User: How can a minibinder grip a bacterial cupin at a site that combines backbone groups seeking hydrogen bonds, charged side chains and a nonpolar patch?

Target: MSTVMKKSFDNPDEVRAPDKANVSVCDLGGIAAAKLVLQPGWSWETCVKPMVGGESCQAKHVGTVISGQMAAKHNDGTEQVFGPGDVYVIEPGHNGWVVGNEEVIAFEFNSTAAQTYAKTD

Starting binder: DDEKFKNFFRAFKRLERAARSGSDIFKELEKEFLKFRDGGGSRVRLSRRFAKAYARLIRYVQKNYPDDKDVQRALKELFKAFREFFRFL

A model of the two together, with the target as the first chain:
């Protein structure tokens, strides 16, 4: 494994295209990086919950918004809106959605997601 | 991944048997499973077509079998297998 590793979201290791979303994943040797492109009308509740079940998203998100606006509301009632240049941590137990009519582009770097990918095979 | 794919497909078939449904919605998702098996080597792990067919099936089952304990148990196993195969939380 290289001690200085580079990958590009233009040539990702994995792509997922659930409803109203495109997620490109690069595996950086124990850390996963993701580029999220979310269309207006996207929400976890309407676009992800139908596939995974449960009452709320249980992933932890650490990332930054490049363009557009998105929001998250935790089960504890805390709610925030994120726009370009904002950095965020969203703890497990939340819903999220695109705010307004602009596409959201965000980058995420999540040790929990990286651990999941790194432990397969 | 081959083992997780087999588990995911088996969970789908168990749900189909528990529902005892002749609905085309099960056949539509099965077509997408076959495409995945035949497609091999694609970096597109969750295609839009598969996601759409899968989500439609889940909505159908939840609407038509909300109180069927055998179907609901099979559905929970399917969710688990989906998350494990696609590495969703």
């Amino acid at each position: 494994m290289s001690t200085v590793m580079k990958k590009s979201f233009d040539n990702p290791d994995e792509v997922r295209a659930p409803d109203k979303a495109n997620v490109s994943v690069c595996d950086l040797g124990g850390i996963a990086a993701a580029k999220l492109v979310l269309q207006p009308g996207w929400s976890w509740e309407t676009c992800v919950k139908p596939m995974v079940g449960g009452e709320s998203c249980q992933a932890k998100h650490v990332g930054t918004v490049i363009s557009g606006q998105m929001a998250a509301k935790h089960n504890d009632g805390t709610e925030q809106v994120f726009g370009p240049g904002d950095v965020y941590v969203i703890e497990p137990g939340h819903n999220g959605w695109v705010v307004g009519n602009e596409e959201v582009i965000a980058f995420e770097f999540n040790s929990t997601a990286a651990q999941t990918y790194a432990k397969t095979d | 991944d081959d083992e997780k794919f087999k588990n995911f497909f088996r969970a789908f078939k168990r749900l189909e048997r528990a529902a005892r449904s002749g609905s085309d919605i099960f056949k539509e998702l099965e077509k997408e499973f076959l495409k995945f098996r035949d497609g091999g080597g694609s970096r597109v792990r969750l295609s839009r077509r598969f996601a759409k067919a899968y989500a439609r099936l889940i909505r159908y089952v939840q609407k038509n079998y909300p109180d069927d304990k055998d179907v609901q148990r099979a559905l929970k196993e399917l969710f688990k297998a989906f998350r494990e195969f696609f590495r969703f939380l």

Advisor: Both the structures and the binding outcomes here are computed, not measured. Initially, a binder loop pairs backbone to backbone with target Val15 and Ala17, while the binder's third and fourth helices cover target Met51 and Val52. Each candidate is compared with the template, the best design so far.

User: What do D1E and F79A do?

Advisor: The candidate ranks far worse. Binder Phe79, in the fourth helix, rests against target Met51, Val52 and Gly53, whereas binder Asp1 has no stable contact. Lost packing is a plausible cause, but the candidate has no reliable pose, so its new contacts are unknown.

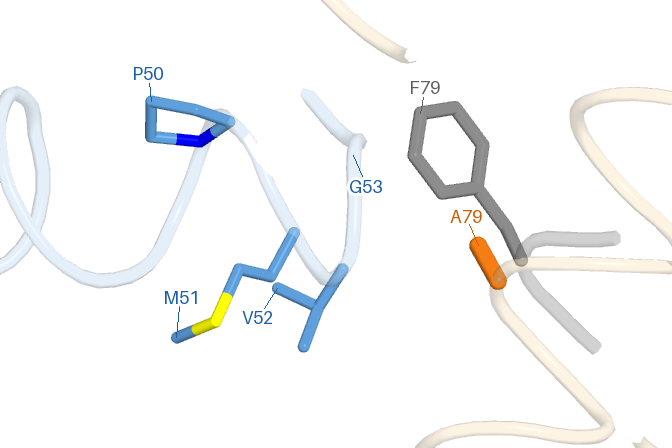
F79A near target Met51, Val52 and Gly53, with the old side chain gray, the new orange and target residues blue. The close-ups each come from a single predicted structure, whose polar contacts are dashed; the text counts only contacts that most of the models share.

User: What about R45Y, F82L and L89S?

Advisor: Predicted affinity decreases sharply. Binder loop residue Arg45 lies against target Glu14, and fourth-helix Phe82 covers target Met51 and Val52. The binder's terminal Leu89 only grazes the target. Leucine at 82 may cover less, though the new placement is uncertain.

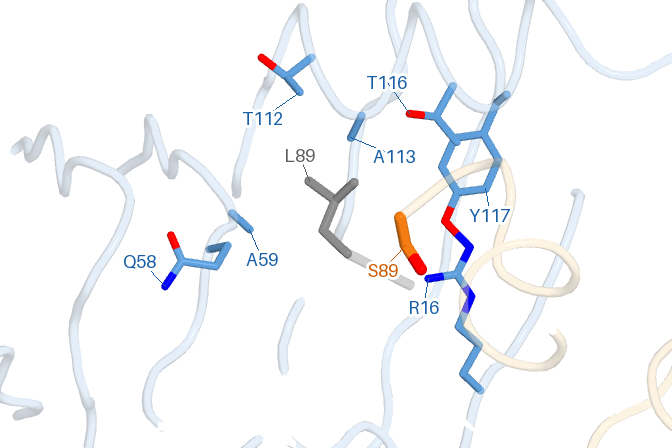
L89S, overlaid on the template's pose, near target Gln58 and Ala59.

User: And F82R with F86I?

Advisor: Computed binding goes down steeply, leaving no dependable pose. Arginine at binder position 82 would bring charge to a nonpolar patch. Binder Phe86 hydrogen-bonds to target Arg16 through its backbone, which isoleucine could in principle preserve.

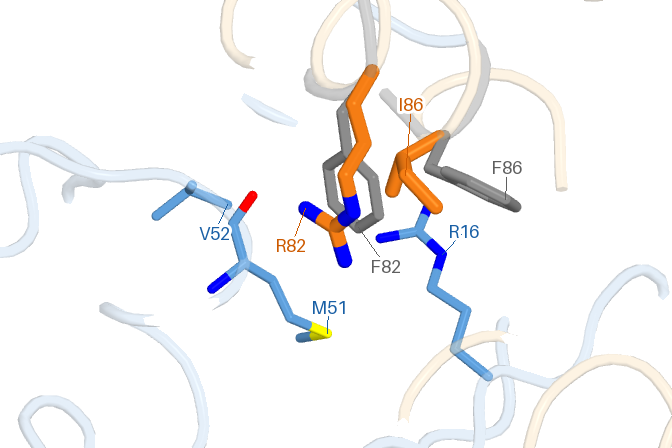
F82R and F86I, overlaid near target Arg16, Met51 and Val52.

User: How do Y54F and F82Y fare?

Advisor: They rank much worse, with the arrangement unresolved. Binder Tyr54, in the third helix, touches target Met51 and hydrogen-bonds to its backbone. Removing that hydroxyl, or adding one at 82 beside nonpolar groups, could be costly.

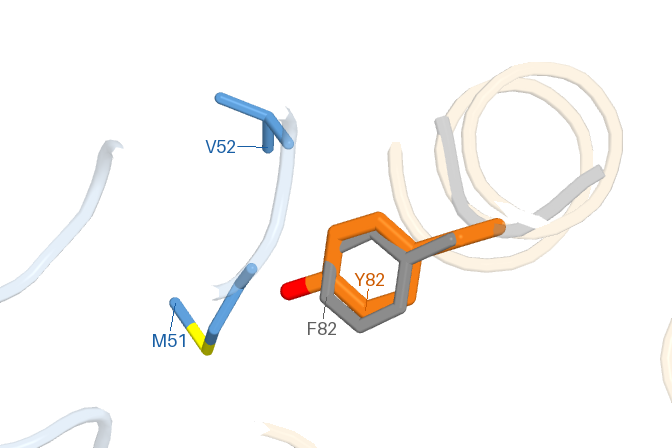
F82Y, overlaid near target Met51 and Val52.

User: What follows from A51G, I58Y and F79Y?

Advisor: Predicted affinity decreases greatly. Binder Ala51 and Ile58 lightly touch target Met51 and Pro50, respectively. Glycine may loosen their helix and the tyrosines may crowd the interface, but no trustworthy pose shows this.

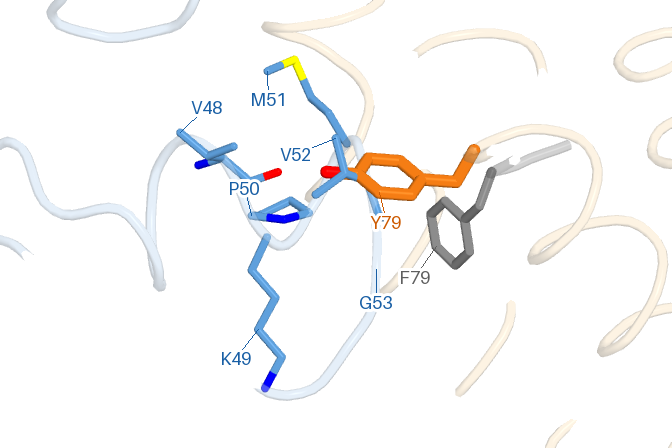
F79Y, overlaid near target Pro50, Met51 and Val52.

User: And S47D, R48K and R83M?

Advisor: This candidate ranks worse. Binder Ser47 and Arg48 skim target Ala17, while binder Arg83 leans on target Val52 and hydrogen-bonds to its backbone. Methionine's side chain cannot donate such a bond, a possible cause, although the new contacts are unclear.

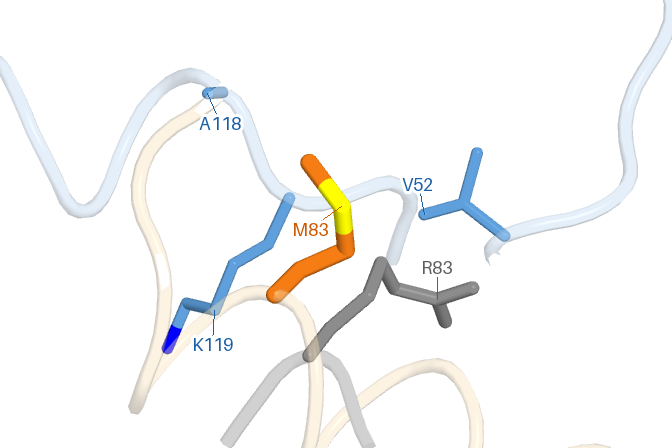
R83M near target Val52, Ala118 and Lys119.

User: What about R83A with L89A?

Advisor: Computed binding goes far down, and no clear pose emerges. Both binder side chains shrink, and position 83, with its hold on target Val52, seems to have more to lose.

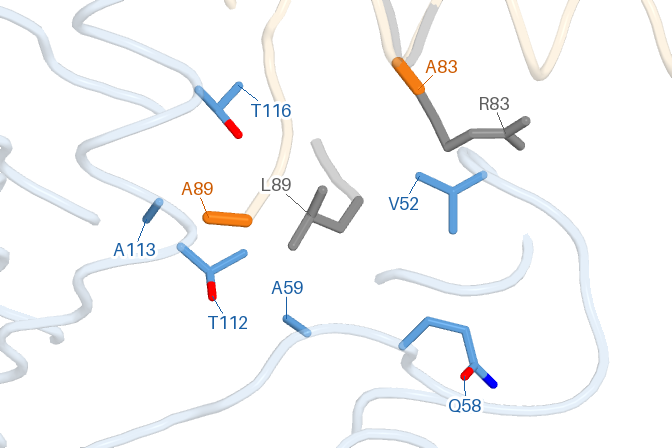
R83A and L89A, overlaid near target Val52 and Ala59.

User: How about L46D, I58V and F86R?

Advisor: The candidate ranks far worse and cannot be placed reliably. Binder loop residue Leu46 nestles among target Arg16, Pro18 and Met51. Burying aspartate there is probably costly, though the other changes may contribute.

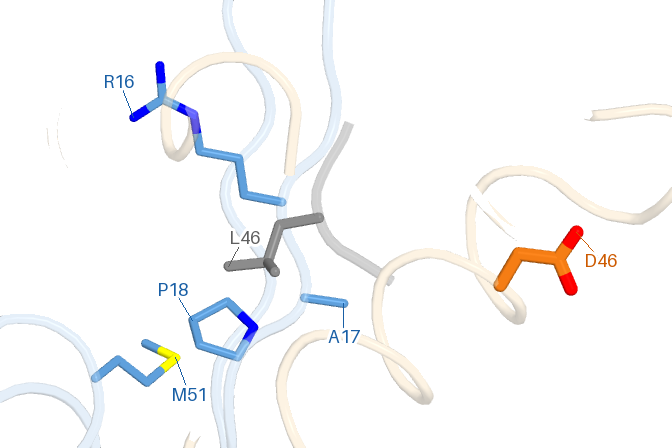
L46D, overlaid near target Arg16, Pro18 and Met51.

User: What do R43E, A51V and F88I do?

Advisor: Predicted affinity decreases markedly. Binder Arg43 hydrogen-bonds to target Asn11, Pro12 and Val15, and binder Phe88 lies against target Arg16. Valine might crowd position 51, or isoleucine fit poorly at 88, but without a settled pose the cause stays open.

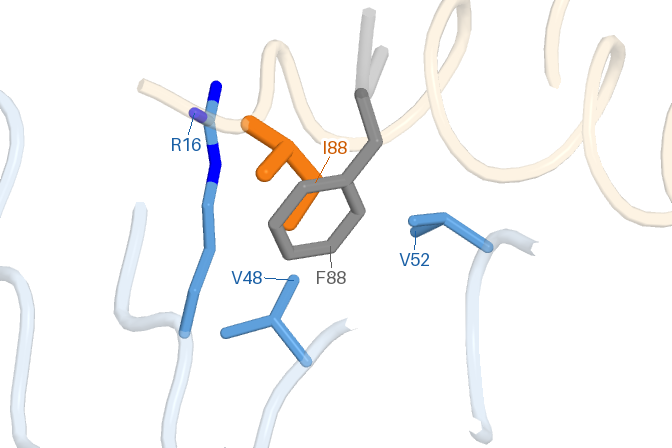
F88I near target Arg16, Val48 and Val52.

User: And R43Q, F79Q and L89E?

Advisor: Computed binding goes up, and this becomes the template. Binder Gln79 still touches target Val52 and adds a hydrogen bond to the target's Pro50 backbone, suggesting that an amide can replace some ring packing. Binder Gln43 loses the bond to target Asn11, while the backbone of binder Glu89 bonds to target Trp44. Binder Phe88 also gains contact with target Pro18, Val48 and Met51. No single change can take the credit.

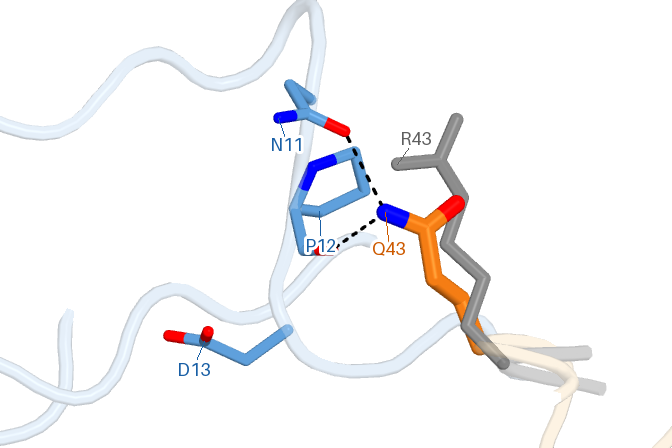
R43Q near target Asn11, Pro12 and Asp13.

User: What about R48P, F82L and R87Q?

Advisor: It ranks far worse than the new template, with no credible pose. Binder Arg48 hydrogen-bonds in that template to the backbone of target Pro18 and Ala21, and binder Arg87 forms a salt bridge with target Glu14. Those interactions would presumably go, and proline may strain the third helix.

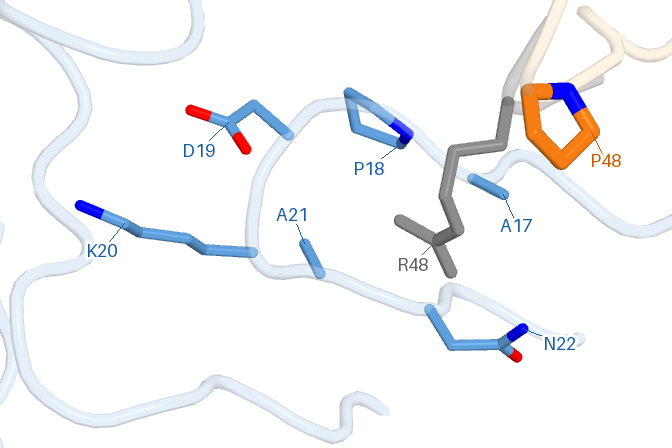
R48P, overlaid near target Ala17, Pro18 and Ala21.

User: How do R45E, R48N and I58V fare?

Advisor: Predicted affinity decreases steeply. The geometry is uncertain, but binder Glu45 could repel target Glu14, and binder Asn48 may be too short for the backbone groups that arginine reaches.

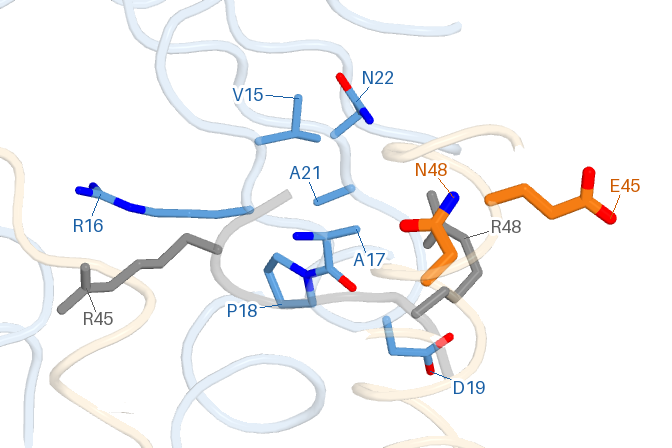
R48N and R45E near target Val15, Pro18 and Ala21.

User: And Y54T, I58M and E89D?

Advisor: Computed binding goes down heavily. Binder Thr54 probably cannot reach target Met51 as tyrosine does, although the pose is undetermined and the other changes may matter.

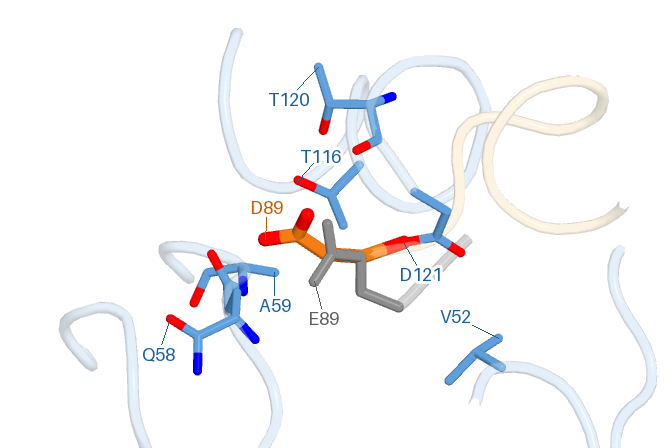
E89D near target Gln58, Ala59 and Thr116.

User: What do Y54M and Q79M do?

Advisor: Together they rank much worse. Binder Tyr54 and Gln79 bond to the backbone of target Met51 and Pro50. Methionines offer packing without side-chain donors, a plausible explanation with no firm pose to confirm it.

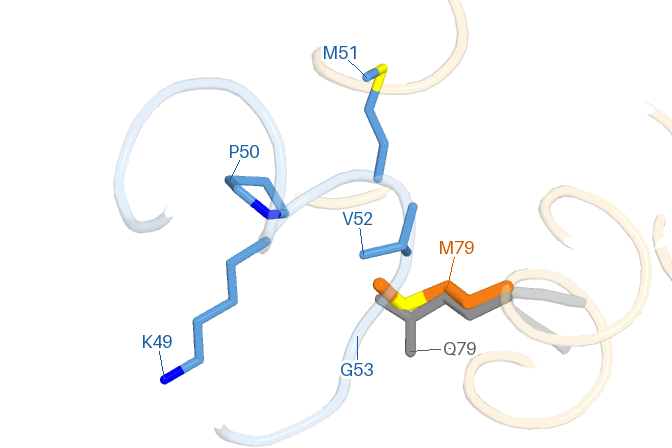
Q79M, overlaid near target Pro50, Met51 and Val52.

User: How about R45L with R48W?

Advisor: There is a large decrease in predicted affinity, and placement is unclear. The binder trades flexible, positive side chains for hydrophobic ones, which may poorly suit target Glu14 and the backbone around target Pro18.

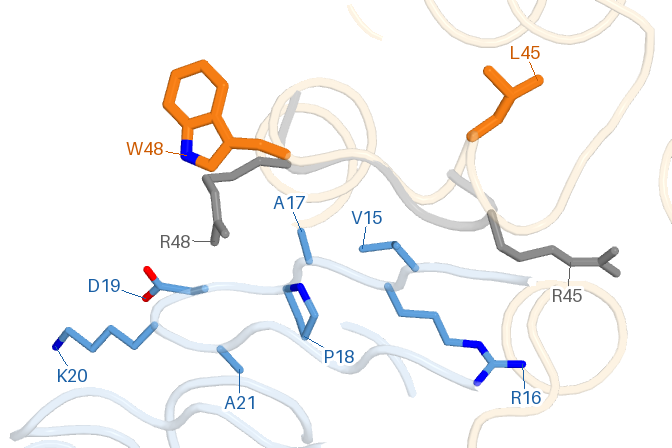
R48W and R45L, overlaid near target Val15, Pro18 and Ala21.

User: And D1S with F86L?

Advisor: Predicted affinity increases, and both changes join the template. Binder Ser1 has no lasting contact, and binder Leu86 keeps the backbone bond to target Arg16. Binder Phe88 shifts from target Pro18 to Glu14 and Val25, and binder Gln43 settles against target Pro12. Binder Arg87 loses its salt bridge but also its closeness to the like-charged target Arg16. Leucine may permit this repacking, though its effect is not isolated.

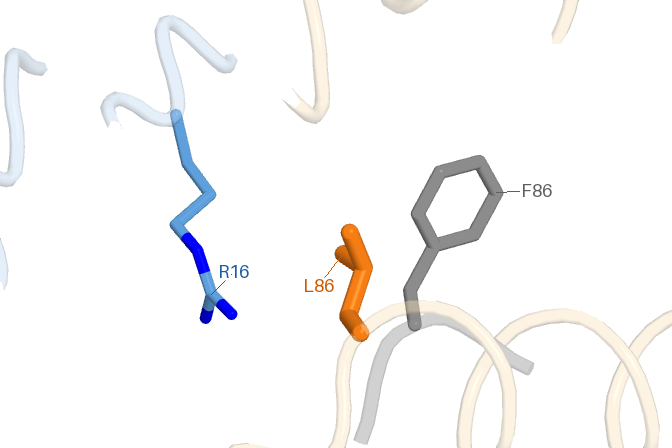
F86L near target Arg16.

User: What about Q43E, A51S and A55V?

Advisor: The candidate ranks better and becomes the template. Binder Ser51 hydrogen-bonds to the backbone of target Ala17, which alanine only brushes. Binder Val55 reaches target Pro50 and Met51, where alanine has no steady contact, and binder Leu86 now rests against target Arg16. These gains may outweigh binder Glu43 losing target Pro12 while keeping its backbone bond to target Val15. Glutamate at 43 also appears in an earlier losing candidate, so context seems to matter.

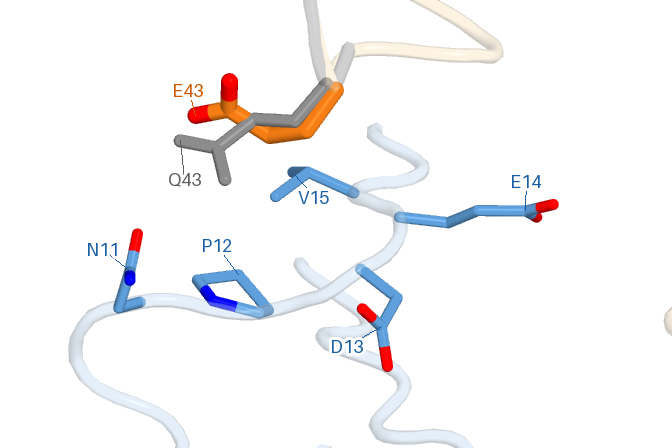
Q43E near target Pro12, Glu14 and Val15.

User: Which design is best overall?

Advisor: This template ranks far better than the start, carrying D1S, R43E, A51S, A55V, F79Q, F86L and L89E.

Final binder: SDEKFKNFFRAFKRLERAARSGSDIFKELEKEFLKFRDGGGSEVRLSRRFSKAYVRLIRYVQKNYPDDKDVQRALKELQKAFREFLRFE

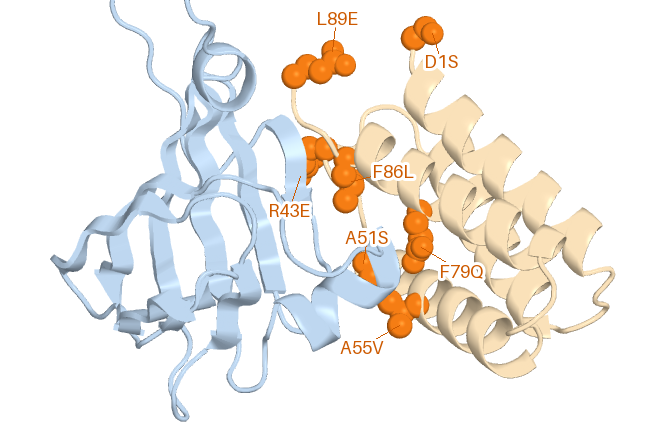
The final complex, with the target pale blue, the binder pale orange and side chains differing from the start as orange spheres.

User: What does this target want from a binder?

Advisor: The predictions favor hydrogen bonds to the target's backbone, surrounded by close packing. Binder positions 43, 45 and 46 pair with target Val15 and Ala17, with glutamine or glutamate tolerated at 43, arginine retained at 45 and leucine at 46. The binder's long Arg48 and small, polar Ser51 bond to the adjoining target loop.

Around target Pro50, Met51 and Val52, the predictions favor binder donors Tyr54, Gln79 and Arg83 beside nonpolar Val55 and Phe82. Binder Leu86 and aromatic Phe88 cover the target's strands.

They disfavor candidates that put charge at binder positions 46 or 82, remove the donors at 54 or 83, or replace Arg45 or Arg48. Because the changes come in groups, each preference remains an inference.